The surface that this minibinder covered on its target, a GIY-YIG catalytic domain protein from Pseudomonadota, combined a glycine-containing loop with a neighbouring helical patch of aromatic and basic side chains. All structures and binding effects described here were computed, not measured.

Target sequence: MHRHPLAGQPAVYIMASGRNGVLYIGVTMNLPERVWQHKNSLDFDNFTARYNVHDLVWYELFEHMPAAIAKEKALKKWRREWKIRLIEEQNPEWLDLFAGLIR

Starting binder sequence: MITEKDAERFKEAVEEAVEDLKEDGANWLVLRQKVGNLKLLVLIYDPEAAETDEDIKEKMKEMREKRKEQVKLLEEEIGEYAEEVKELVNKND

Predicted starting complex, target first:
């Protein structure tokens, strides 16, 4: 049985600035690295750096990148209420899940 | 040194942030912006939501605490800068 290597694992994720704040939806092959980049970017042309959107509040792992991309596209079309419900189903306190990724 | 171009860029950033807040449907956002030599955190929120939204009240409290720490750091840097300037002026009179 393989440990899920954080690198090379397709994932769709939602970043938030906090409860009722701005949401950002992304897809990546390396969730811990990508979230770290969001938290530390000083490129204010980047949405998450611009709006201080640094908390990882939800993610889902995928076996293949095409499936992750399809999910990301679908989530971007969801109403905000549906995205909030998705987050709160597993993360009702809107905790930053990043620490759990890096142990 | 904040120029007129810097001020216009800030105005545009705020206008875009207001549109992004509306499009996202969030109650608030924090805009990170550089204006000349300044780095700003600007909280943009719906005033009605701020009266009833616990998350806005908590974010405002968090920003107040961050501002206190940022001011403390700036006071230390300004003090060091002021001493450097004073030394240079004294050497060059």

In the starting model, binder residues Ala26 to Trp28 lay against the target's Ser17 to Val22 loop, while the binder's first helix and strand met target Arg50 and Tyr51. Every edit was made in the binder, on the best design so far, called the parent sequence.

Carrying Ala26Glu/Asp55Leu, the binder formed a far weaker predicted interaction than the parent sequence. Ala26 had rested on target Gly21 and Val22, and Asp55, in the third helix, on target Arg19. Glutamate may have been too large and polar for its site, but the variant could not be placed reliably, so its contacts were unknown.

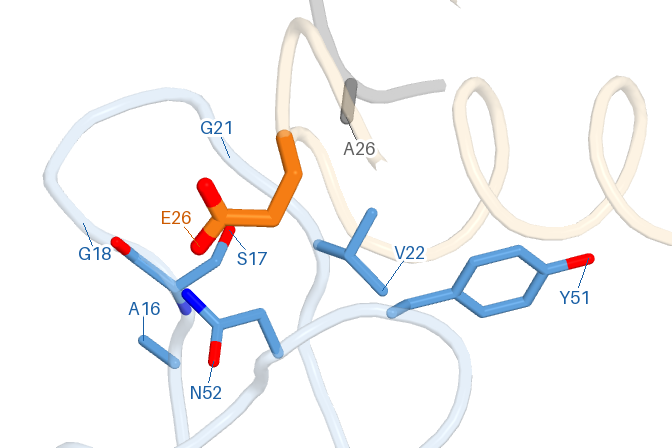
Ala26Glu overlaid on the parent pose near target Gly21 and Val22, with the old side chain gray, the new one orange and target residues blue. In every panel, a dashed line is a polar contact in that particular model; only those that persist from model to model count as bonds in the text.

With Ala13Ile/Gly25Glu, the modelled binder held the target far less firmly. The backbone of Ala13 had hydrogen-bonded to target Arg50, and Gly25 had grazed target Arg80. No dependable pose emerged. Branched isoleucine may have crowded the helix, or the binder's loop may have needed glycine's flexibility.

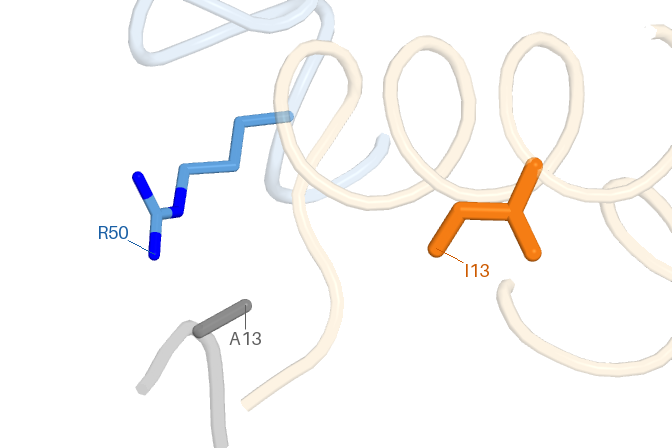
Ala13Ile overlaid on the parent pose beside target Arg50.

The predicted grip of the Ala26Met/Val30Thr variant loosened greatly. Val30, on the strand, had only brushed target Arg50 to Asn52. Crowding by methionine at target Gly21 and Val22 was a plausible cause, though there was no trustworthy pose to confirm it.

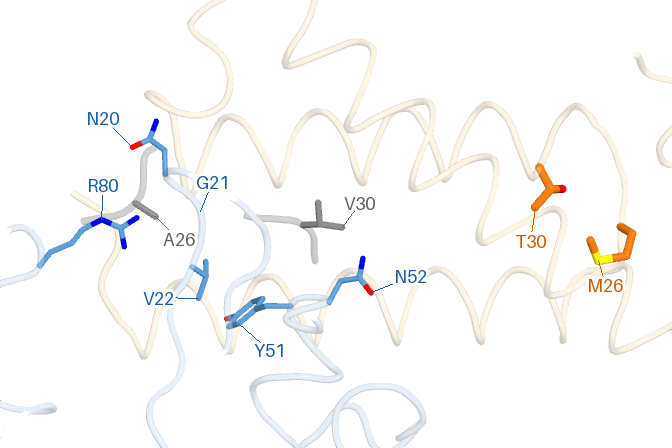
Ala26Met/Val30Thr overlaid on the parent pose near target Gly21, Val22, Tyr51 and Asn52.

Ala17Gly/Ala26Ser seemed to hurt predicted binding, and left the pose uncertain. Glycine removed the methyl group that had touched target Tyr51 and may have destabilized the helix, while serine brought a polar hydroxyl to the position facing target Val22.

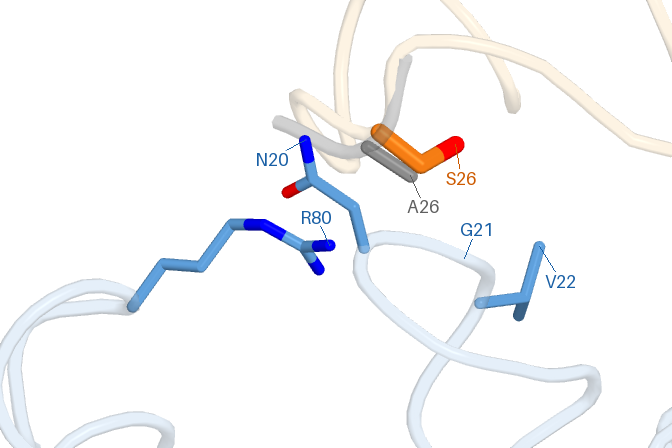
Ala26Ser near target Asn20, Gly21 and Val22.

Computed binding after Ala17Arg/Asp20Pro was far weaker. Both original residues had leaned on target Tyr51, with Asp20 also hydrogen-bonding to it. The new contacts were unresolved, but proline could have distorted the helix, and arginine may not have fitted in alanine's space.

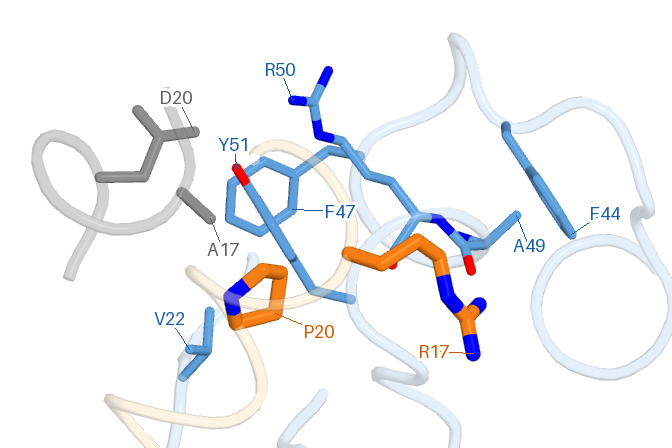
Ala17Arg/Asp20Pro overlaid on the parent pose near target Phe47, Arg50 and Tyr51.

Relative to the parent sequence, Asp20Ser/Gln33Glu was predicted to bind worse. Serine offered little surface to set against target Tyr51, and glutamate added charge where Gln33 had skimmed target Phe44. Without a reliable pose, either remained a possible cause.

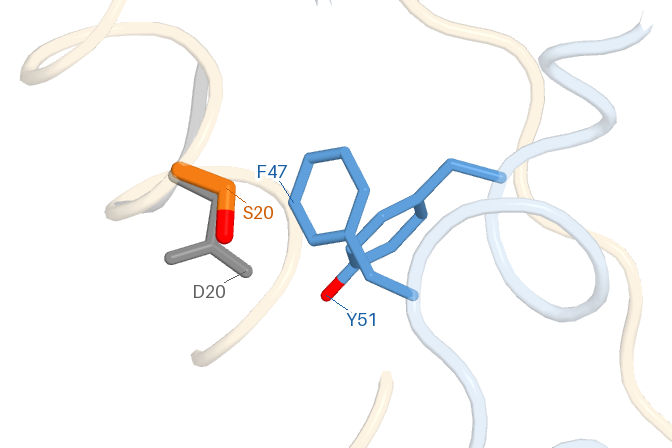
Asp20Ser beside target Phe47 and Tyr51.

Carrying Glu16Leu/Val30Tyr, the binder made a far weaker computed interaction, with no settled placement. Leucine could not keep the salt bridge between Glu16 and target Arg50, and tyrosine put a large polar ring near target Asn52. Their effects could not be separated.

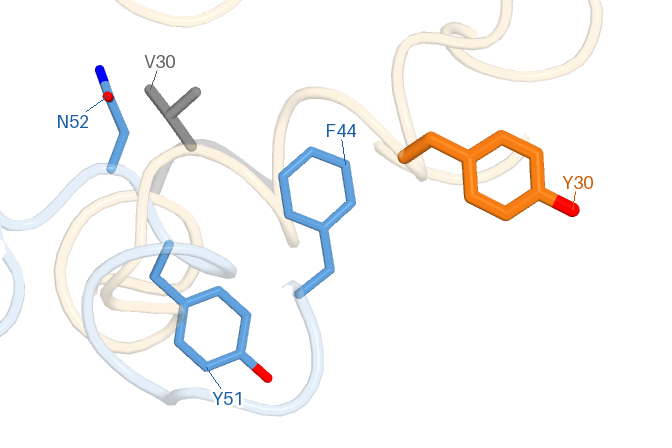
Val30Tyr overlaid on the parent pose near target Phe44, Tyr51 and Asn52.

With Leu29Arg/Leu31Lys, the binder was expected to hold the target far less firmly. Both strand leucines had covered target Tyr51, with Leu29 also reaching target Val22 and Leu31 target Arg50. No convincing pose was found, perhaps because positive charges are costly to bury, especially beside an arginine.

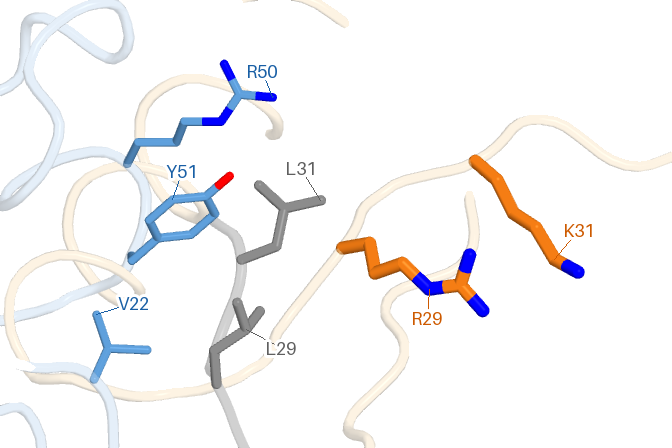
Leu29Arg/Leu31Lys overlaid on the parent pose near target Val22, Arg50 and Tyr51.

The modelled grip of the Ala17Met/Asp24Glu variant loosened sharply. Asp24 had touched target Val22 and formed a salt bridge with target Arg80. Since glutamate kept the charge, methionine crowding target Tyr51 seemed the likelier cause, although the pose was too uncertain to tell.

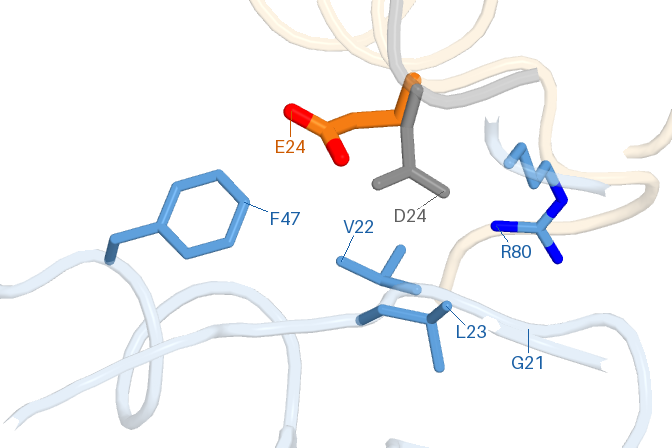
Asp24Glu near target Val22, Leu23 and Arg80.

Asp20Val/Asp55Ser seemed to help predicted binding greatly. Val20 gave up the hydrogen bond to target Tyr51 but nestled against both that ring and target Phe47, suggesting that this aromatic patch preferred a nonpolar partner. Ser55 hydrogen-bonded to the backbone of target Arg19, a residue that aspartate had merely rested against. Elsewhere, binder Lys39 reached target Phe44, and binder Leu31 left target Arg50. Neither edit was tested alone, and both were carried forward in the new parent sequence.

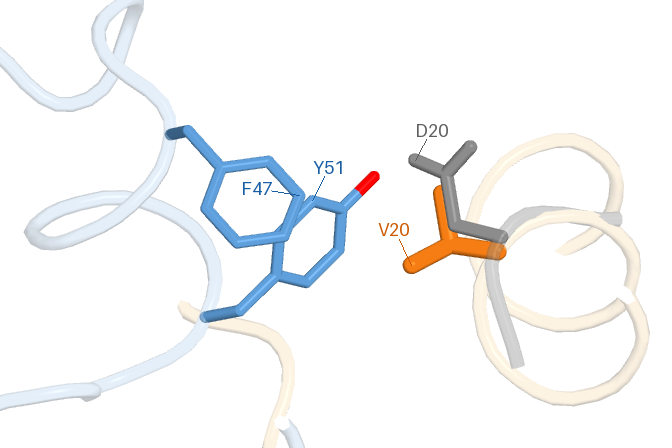
Asp20Val beside target Phe47 and Tyr51.

Predicted binding after Arg32Gln/Ser55Asp was weaker. Gln32 kept arginine's hydrogen bonds to the backbone of target Ala49 and Arg50 and still touched target Phe44, but no longer pressed against target Arg50 and Asn52. Asp55 lost the hydrogen bond to target Arg19. Either loss could have mattered.

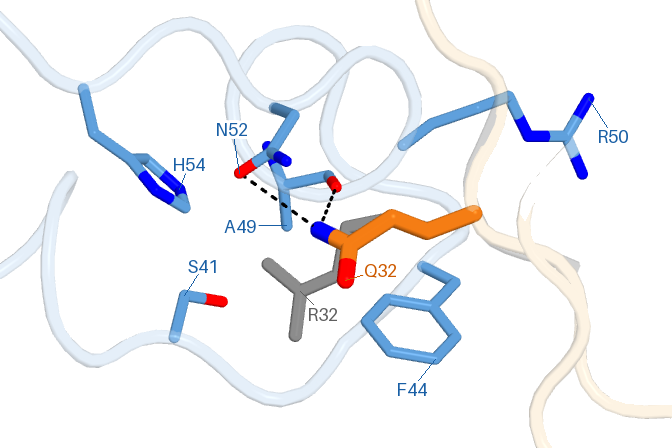
Arg32Gln among target Phe44, Ala49, Arg50 and Asn52.

Relative to the parent sequence, Asn27Ser/Trp28His was computed to bind far worse. Ser27 preserved the backbone pairing with target Asn20. Trp28, however, had spread across target Ser17, Gly18, Asn20 and Gly21 and hydrogen-bonded to the backbone of target Arg19, whereas histidine scarcely reached the loop. Glycines leave backbone exposed, and the smaller ring probably could not cover it.

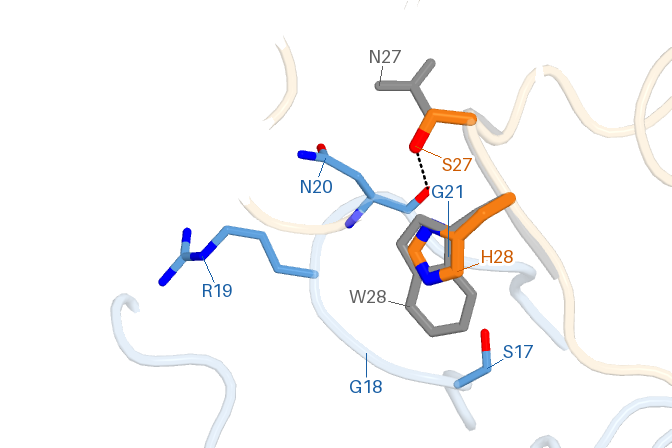
Asn27Ser/Trp28His at the target loop from Ser17 to Gly21.

Carrying Ala17Leu/Arg32His, the binder formed a far weaker predicted interaction and had no credible pose. Ala17 had only grazed target Tyr51 in this parent sequence, yet there may have been no room for leucine. Histidine may also have lacked arginine's reach across target Phe44 and Asn52.

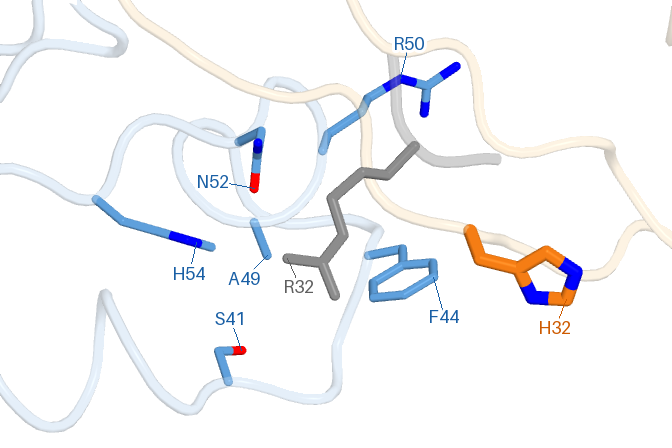
Arg32His overlaid on the parent pose near target Phe44, Arg50 and Asn52.

With Asp24Gln/Ile78Gly, the modelled binder held the target more firmly. Gln24 kept the contact with target Val22 and the hydrogen bond to the backbone of target Leu23, while a backbone hydrogen bond to target Arg80 replaced the salt bridge. Binder Ala26 slipped off target Val22, and position 78, in a binder loop, made no lasting target contact before or after. The contacts did not clearly explain the gain. Both edits entered the parent sequence.

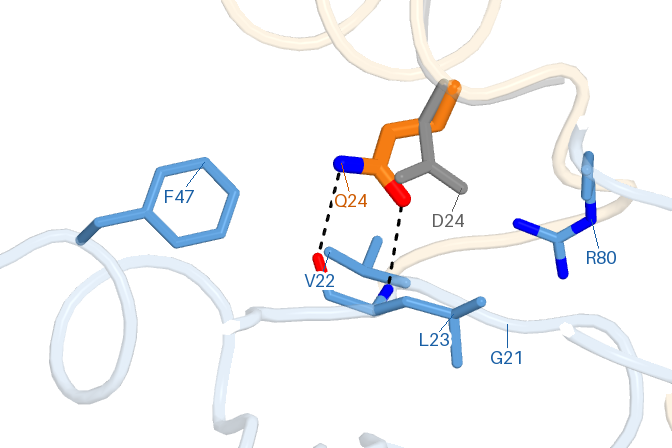
Asp24Gln near target Val22, Leu23 and Arg80.

The predicted grip of the Val30Phe/Lys34His variant neither tightened nor loosened appreciably. Phe30 lay against target Asn52 as valine had, and His34 settled on target Phe44, which lysine had hardly touched. The rings were apparently tolerated without net benefit, and the parent sequence was kept.

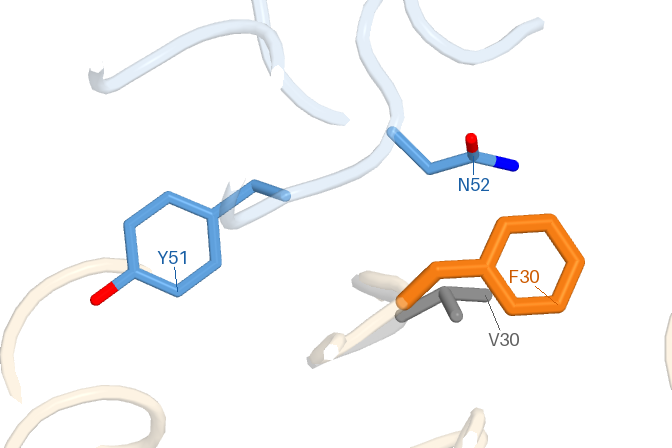
Val30Phe beside target Tyr51 and Asn52.

Arg32Lys/Ser55Asp seemed to hurt computed binding. Lysine retained arginine's charge, packing and backbone pairing, but hydrogen-bonded to target Asn52 instead of the backbone of target Ala49. Asp55 exchanged target Arg19 for a hydrogen bond to target Asn20, with which binder Asp53 lost contact. Because Ser55Asp had also accompanied Arg32Gln, it could have accounted for both setbacks.

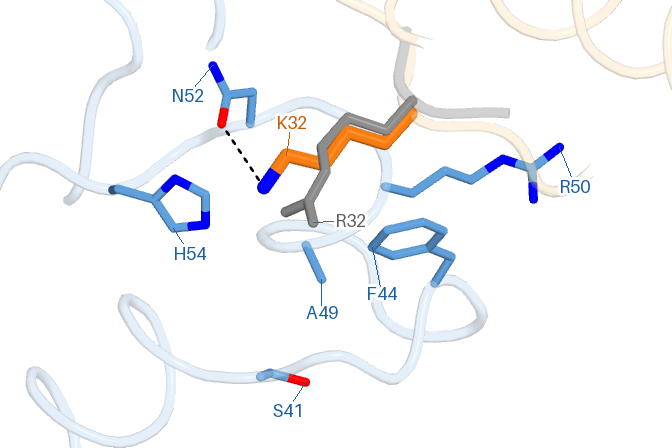
Arg32Lys among target Phe44, Ala49, Arg50 and Asn52.

The best design overall carried Asp20Val/Asp24Gln/Asp55Ser/Ile78Gly and was predicted to bind far better than the starting design, with a confidently modelled interface.

Final binder sequence: MITEKDAERFKEAVEEAVEVLKEQGANWLVLRQKVGNLKLLVLIYDPEAAETDESIKEKMKEMREKRKEQVKLLEEEGGEYAEEVKELVNKND

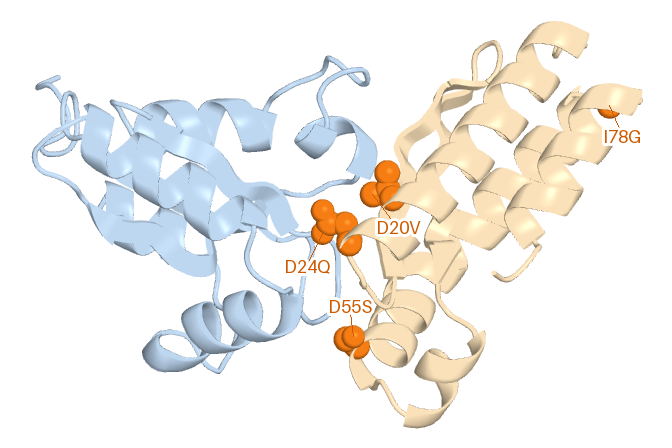
The final complex, with the target pale blue, the binder pale orange and side chains that differ from the start as orange spheres.

The predictions favored a binder that covered the target's nonpolar surface and hydrogen-bonded to its exposed backbone. Aliphatic side chains at binder positions 20, 29 and 31 surrounded target Tyr51 and reached target Phe47 and Val22. The target loop was best served by the broad ring of binder Trp28, backbone pairing from position 27 and small polar partners in Asp53 and Ser55. Binder Arg32 spanned target Phe44, Ala49, Arg50 and Asn52, while neutral Gln24 sufficed beside target Arg80.

The predictions disfavored positive charges at binder positions 29 and 31, a smaller ring at 28, proline in the first helix, and replacement of Ala17, Ala26 or Arg32. Every edit came paired with another, so each of these preferences remained an inference.